Mutating a minibinder against a PemK/MazF family toxin

The starting design is a 90-residue minibinder with three helices. It rests its first and third helices on a largely hydrophobic stretch of strands and helices on the target, a type II toxin-antitoxin system PemK/MazF family toxin from Thermococcaceae. Every structure and binding outcome here is computed, not measured.

Target: MNPKGELSQWEIVLVDFPFVDLTSRKLRPALVASNKELNRISNAIVVLQITSNLNSGFAEYNVGITDRDVIRYAGTRPLRPSLIKPYVVFTLEKSLIRKRIGVLREEKIQEVKEGLKRVFGLYGQPMRVSSPLGRNFPHHPERSGEEGLKS

Starting design: GKSKKSASEEERKKFYMKQYRMALNMLKELLESLEKEKNSGKGSPELEERIKGLKEFIKEKEEELREMEKGDYSAELLYQRFMQILLSIL

Predicted starting complex, target first:
């Protein structure tokens, strides 16, 4: 199937990050987490980082995916075994999207939603800056052990 | 991450401040869209409650932004507050 129209929530896109190592840009997969209403009205979207580095980040918060979890659009390559990191979140301009890969299958969407609940339980609590929130996930996105994913 | 701390800290703060402002703008765009829906005769108690809550949240996050701009703040605090905005978007 070919992508047309508005971006859907839970769609995987390839994003051209302009701050990749300051020498070149790299295309990286990301999962659209913003809902369709926002995706339609805004020039920006909210995404979760996807990485094929299976040793990255914090295992208990990562959501594993493979190509079987994705309904791919025509002309796209199979997704390598990867991790969705619900604790690595970005707001990106839609203009940085270079390619639309596909949409997560429902079962995996539910896993991602559960992962988000766990992460947001860490950050959405009332103000307690001395709690574990002040030490843990993610201290800094660069701590993920990956290339500097900077905008 | 430990390498290049000084440059990395200021770069991280600049990066997440941009993210914070973009996310806040997305909320303002949503508010505008909801208000248009209300004014078009599609109002409901649920829509009114959503609009009220969103206005209050945006005001809170704008105040937090002004507070951070006036004072010294960590990249961690900025990121924590950014994640709270994203809660309202997801």
């Amino acid at each position: 199937m070919n992508p047309k129209g508005e971006l859907s929530q839970w769609e995987i896109v390839l994003v051209d990050f302009p701050f990749v190592d300051l020498t070149s840009r790299k295309l990286r997969p990301a999962l659209v987490a913003s809902n369709k209403e926002l995706n339609r009205i805004s020039n920006a979207i909210v995404v979760l980082q996807i990485t094929s580095n299976l040793n990255s980040g914090f295992a208990e918060y990562n959501v594993g995916i493979t190509d079987r979890d994705v309904i791919r659009y025509a002309g796209t390559r199979p997704l390598r075994p990867s991790l969705i990191k619900p604790y690595v979140v970005f707001t990106l301009e839609k203009s940085l999207i270079r390619k639309r890969i596909g949409v997560l299958r429902e079962e995996k969407i539910q896993e991602v939603k559960e992962g988000l609940k766990r992460v947001f339980g860490l950050y959405g609590q009332p103000m307690r800056v001395s709690s574990p929130l002040g030490r843990n996930f993610p201290h800094h996105p660069e701590r993920s052990g990956e290339e500097g994913l900077k905008s | 991450g430990k390498s290049k701390k000084s440059a990395s800290e200021e770069e991280r703060k600049k990066f997440y401040m941009k993210q914070y402002r973009m996310a806040l703008n997305m909320l303002k765009e949503l508010l505008e869209s909801l208000e248009k829906e209300k004014n078009s005769g599609k109002g409901s108690p649920e829509l009114e409650e959503r609009i009220k809550g969103l206005k209050e949240f945006i005001k809170e996050k704008e105040e937090e932004l002004r507070e951070m701009e006036k004072g010294d703040y960590s990249a961690e605090l900025l990121y924590q507050r950014f994640m709270q905005i994203l809660l309202s978007i997801l």

Binder helix 1 runs from the target's Phe90 and Thr91 across to its Leu38, Ile41 and Ser42. Helix 3 covers the target's Val46, Val89 and Phe120, while helix 2 adds a salt bridge from Arg50 to the target's Glu37. Each mutant is built on the best design so far, called the template, and mutations are always in the binder.

The first mutation is Phe15→Met, in helix 1, where the ring lies against the target's Phe90. Benchmarked against the template, the mutant ranks far lower for predicted binding. Methionine only grazes Phe90, and the binder shifts. A flexible chain is probably a poor substitute for ring-to-ring packing.

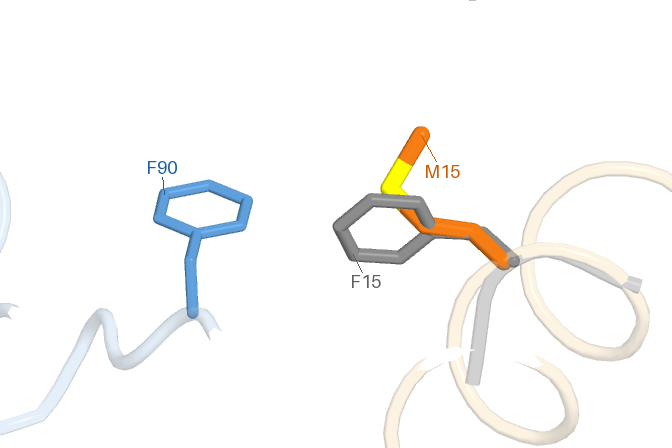
Phe15→Met beside target Phe90, with the old binder laid onto the new pose; in close-ups the old side chain is gray, the new one orange and target residues blue. Dashes in these pictures mark polar contacts in a single prediction; only those that persist from model to model count as bonds in the text.

Phe82→Gln + Met83→Phe + Leu90→His alters helix 3 and the tail. The old residues touch, respectively, the target's Phe90; Val89 and Phe120; and Ala33, Leu116 and Phe120. The modelled interface is far worse than the template's. Gln82 hydrogen-bonds to the backbone of target Val89, but neither Phe83 nor His90 reaches Phe120. Lost hydrophobic packing is a plausible cause, though no single mutation can be blamed.

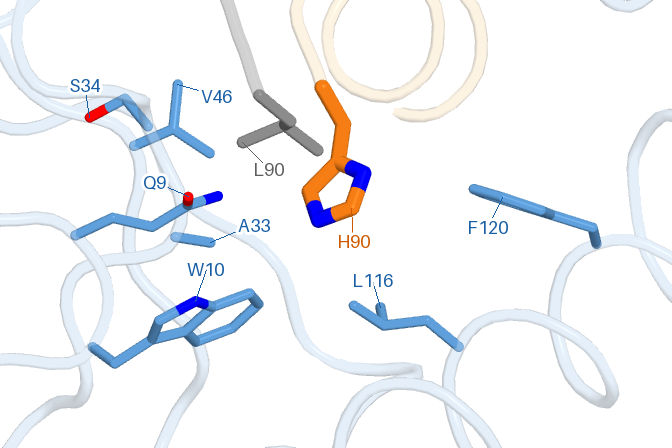
Leu90→His among target Ala33, Val46, Leu116 and Phe120.

Leu87→Phe replaces a helix 3 leucine that rests on the target's Phe120. Predicted binding is weaker. The new ring touches that same residue from a shifted pose, so the contacts leave the loss unexplained.

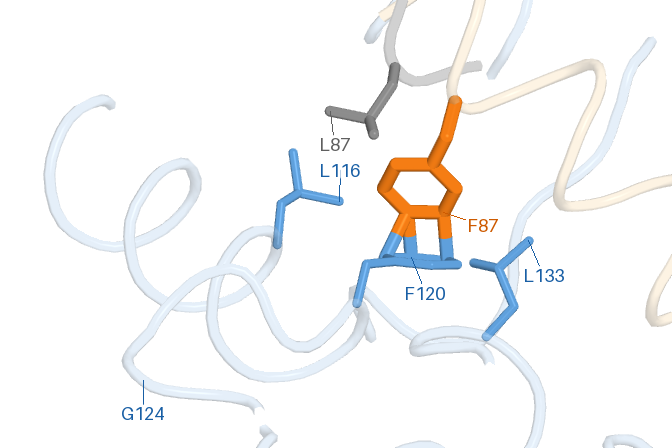
Leu87→Phe near target Leu116 and Phe120.

Phe15→Leu returns to the ring that meets the target's Phe90. Against the template, it ranks far lower for predicted binding. Leucine contacts target Phe19 instead, and as the binder moves, its Leu90 leaves target Leu116. With methionine and leucine both falling short, hydrophobicity alone seems insufficient here.

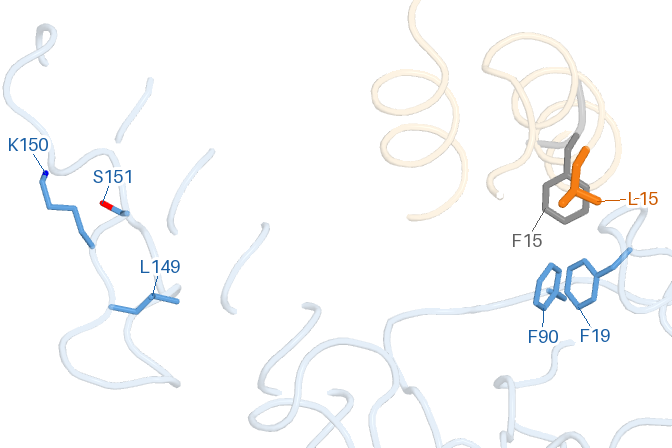
Phe15→Leu with target Phe19 and Phe90.

Met26→Ser changes a helix 1 side chain that reaches the target's Leu38, Ala44, Ile45 and Val46. The computed interface is far worse than the template's. No reliable placement emerges, so new contacts cannot be read. Small, polar serine presumably leaves this hydrophobic patch unfilled.

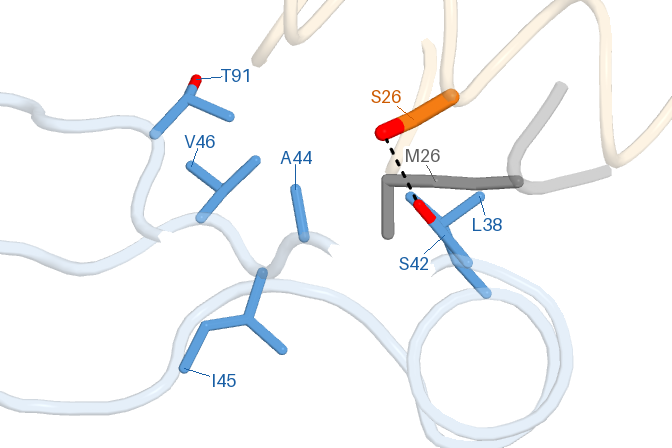
Met26→Ser with target Leu38, Ala44, Ile45 and Val46.

Glu29→Asp shortens a helix 1 residue that touches and hydrogen-bonds to the target's Ser42. Predicted binding is about the same. Aspartate keeps the hydrogen bond, which may be what matters, although the pose moves and some packing is lost here and elsewhere. Glutamate stays.

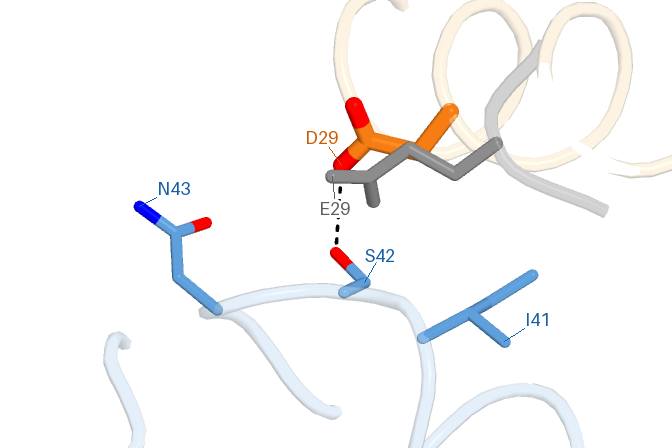
Glu29→Asp beside target Ile41, Ser42 and Asn43.

Phe82→Tyr adds a hydroxyl to the helix 3 ring that sits on the target's Phe90. Benchmarked against the template, it ranks higher for predicted binding. Tyrosine hydrogen-bonds to both the backbone and side chain of target Thr91. It likely suits this strand by reaching polar partners while keeping an aromatic ring. This mutant becomes the template.

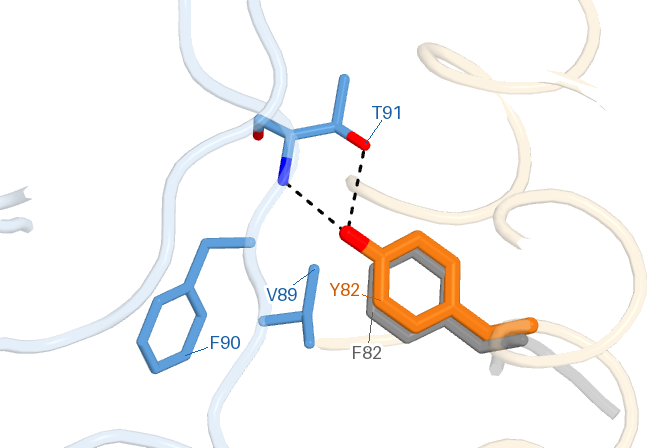
Phe82→Tyr along target Val89, Phe90 and Thr91.

Arg81→Phe changes a helix 3 residue with no lasting target contact. The modelled interface is better than the template's. Phenylalanine lies against target Pro132, and in the shifted pose binder Gln80 reaches target Phe137. Aromatic rings pack well on proline, so either new contact could contribute. The mutation is carried forward.

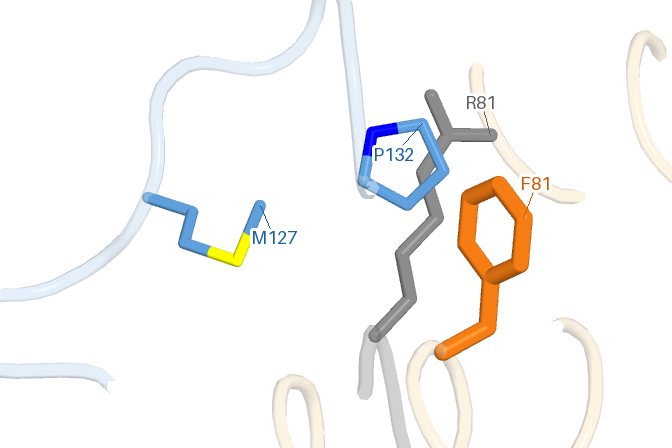
Arg81→Phe near target Met127 and Pro132.

Ser33→Tyr + Leu86→Val + Leu90→Ile spans helix 1, helix 3 and the tail. Ser33 touches the target's Ile41, Leu86 its Val46, Val89 and Phe120, and Leu90 its Ala33, Val46 and Phe120. Predicted binding is stronger. Tyr33 keeps Ile41 and hydrogen-bonds to target Arg40, Val86 retains only Val89, and Ile90 meets Ala33, Leu116 and Phe120.

The binder also resettles: its Tyr79 bonds to the backbone of target Val89 and its Ile89 backbone to target Asn35, while its Phe81 leaves Pro132. The added hydrogen bonds may explain the gain, but credit cannot be divided among the mutations. All three join the template.

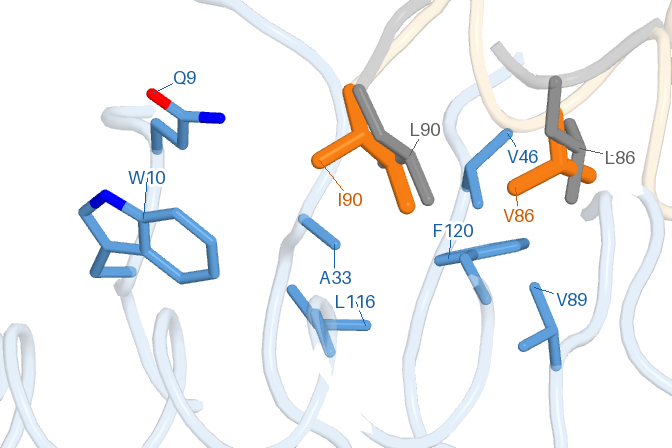
Leu86→Val and Leu90→Ile with target Ala33, Val46, Val89, Leu116 and Phe120.

Gln84→Met replaces a helix 3 residue that leans on the target's Phe137. The mutant ranks about level with the template for predicted binding. Methionine touches target Tyr123 and Gly124 instead, apparently an even trade despite contacts gained elsewhere. The template stands.

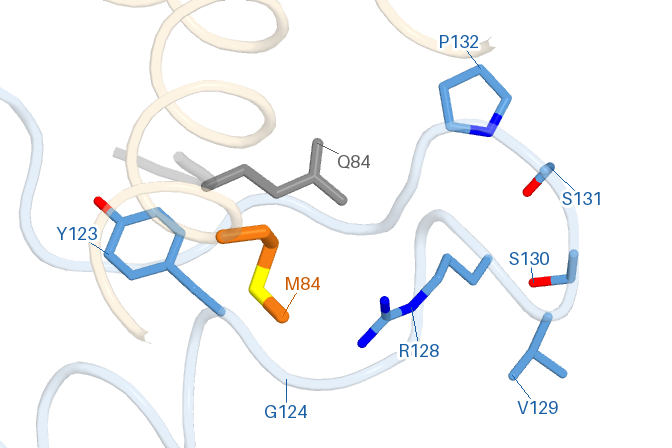
Gln84→Met near target Tyr123, Gly124 and Pro132.

Ala7→Ser sits in the loop before helix 1, where alanine just brushes the target's Val20 and Asp21. The computed interface is about as good as the template's. Serine finds no consistent partner, and there was probably little to lose. Alanine is retained.

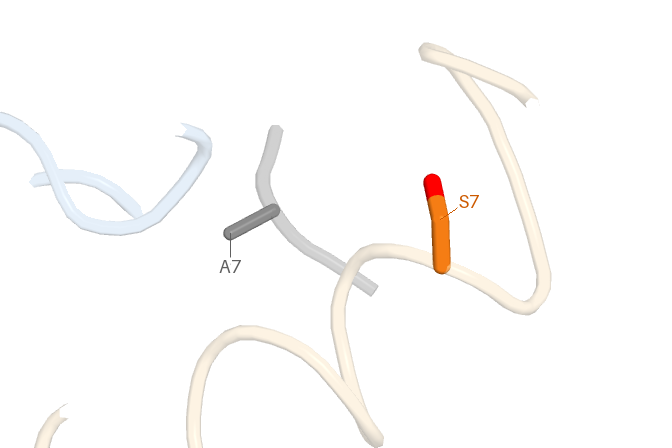
Ala7→Ser, with the old binder laid onto the new pose and no target residue close enough to draw.

Leu30→Met changes a helix 1 contact with the target's Glu37 and Leu38. Predicted binding is essentially unchanged. Methionine keeps both and adds target Ile41, suggesting that either hydrophobic chain covers this helix adequately. Leucine stays.

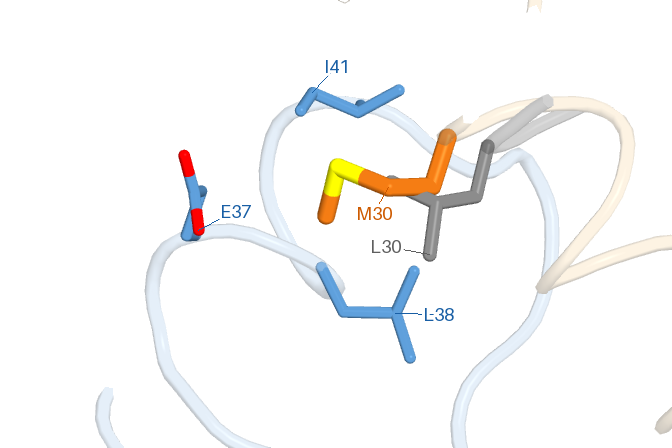
Leu30→Met against target Glu37, Leu38 and Ile41.

Glu60→Trp lies in helix 2, where glutamate has no regular target partner. Against the template, it ranks about equally for predicted binding. Tryptophan finds no partner either, so its bulk seems to go unused. It is not adopted.

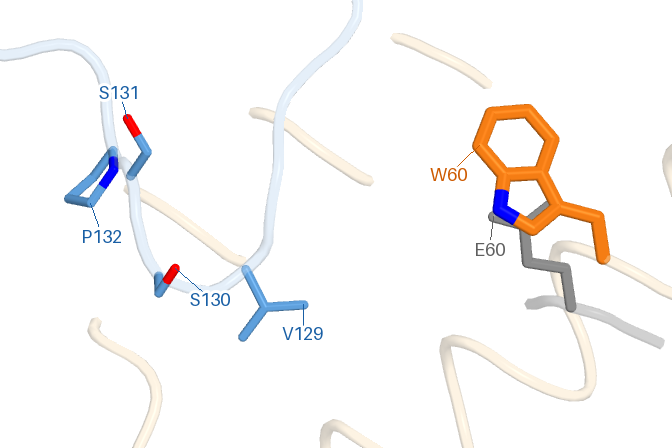
Glu60→Trp with target Val129, Ser130, Ser131 and Pro132.

Gln84→Glu puts a charge on the residue touching the target's Phe137. The modelled interface roughly matches the template's. Glutamate only skims target Val129. Since methionine was also tolerated, the Phe137 contact looks dispensable. Glutamine remains.

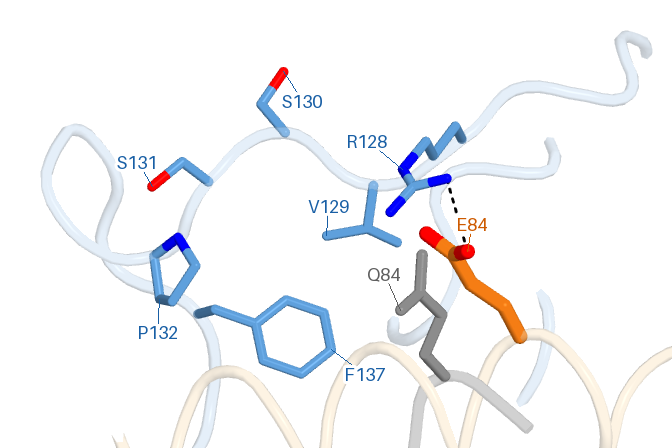
Gln84→Glu near target Arg128, Val129 and Phe137.

Leu87→Trp enlarges the leucine resting on the target's Phe120. Predicted binding is about the same, and leucine is kept. Tryptophan holds that contact, while the binder gains one backbone hydrogen bond and loses another. Size alone therefore seems unlikely to explain the earlier phenylalanine result, though that mutant had a different template.

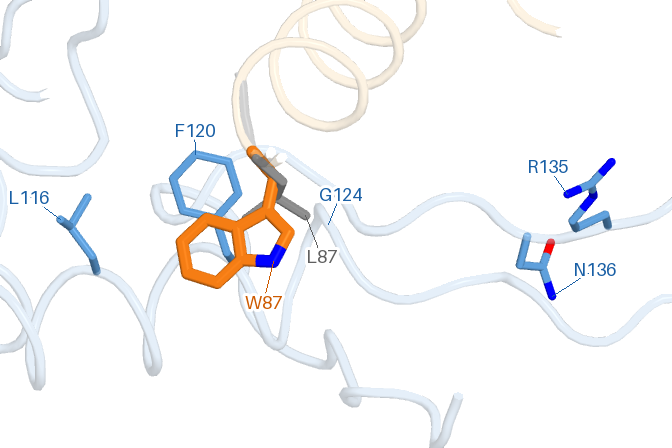
Leu87→Trp near target Leu116, Phe120 and Gly124.

Met26→Glu + Glu29→Asn + Glu76→Gln alters helices 1 and 3. Met26 covers the target's Leu38, Ser42, Ala44, Ile45 and Val46, Glu29 hydrogen-bonds to its Ser42, and Glu76 forms a salt bridge with its Arg143. Benchmarked against the template, the mutant ranks lower for predicted binding. Glu26 keeps only Ala44, both polar links vanish, and binder Ile89 loses its bonds to target Asn35. A charge on the hydrophobic patch is a likely liability, consistent with the serine result, but the three effects cannot be separated.

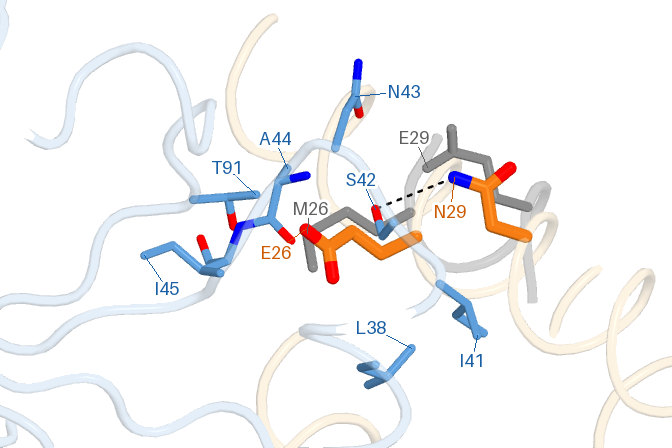
Met26→Glu and Glu29→Asn with target Leu38, Ile41, Ser42, Ala44 and Ile45.

The best design overall carries Ser33→Tyr + Arg81→Phe + Phe82→Tyr + Leu86→Val + Leu90→Ile. Its predicted binding is far better than the starting design's, and its interface is modelled with confidence.

Final design: GKSKKSASEEERKKFYMKQYRMALNMLKELLEYLEKEKNSGKGSPELEERIKGLKEFIKEKEEELREMEKGDYSAELLYQFYMQIVLSII

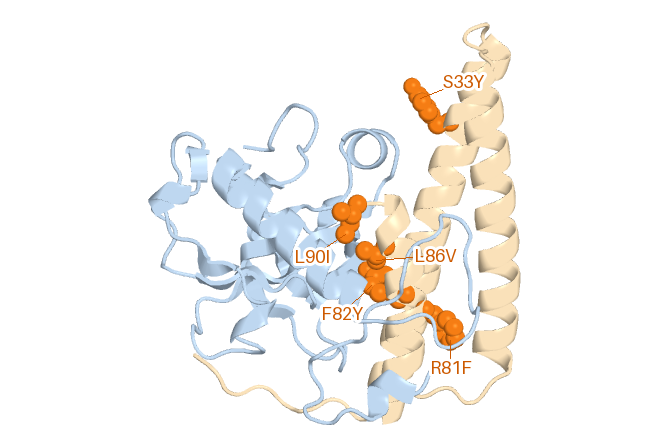
The final complex, with the target pale blue, the binder pale orange and side chains that differ from the start as orange spheres.

For this target, the predictions favor a hydrophobic center bordered by hydrogen bonds. They prefer phenylalanine at binder position 15 against target Phe90, methionine at 26 over the patch from target Leu38 to Val46, and tyrosine at 82 bonding to target Thr91. Phenylalanine at 81 is favored over arginine, although its own contact does not persist.

In the best model, binder Met83, Val86, Leu87, Ile89 and Ile90 supply nonpolar cover for the target's Val46, Val89, Leu116 and Phe120. Around them, the binder's Glu29 (or aspartate), Tyr33, Arg50 and Glu76 pair with the target's Ser42, Arg40, Glu37 and Arg143, and binder Gln19 and Tyr79 bond to the target's backbone. Most of these were never varied alone, so their individual worth is uncertain.

The predictions disfavor methionine or leucine at binder position 15, small polar and probably charged residues at 26, and phenylalanine at 87, at least in the starting design. The substitutions tried at 7, 30, 60 and 84 make little predicted difference.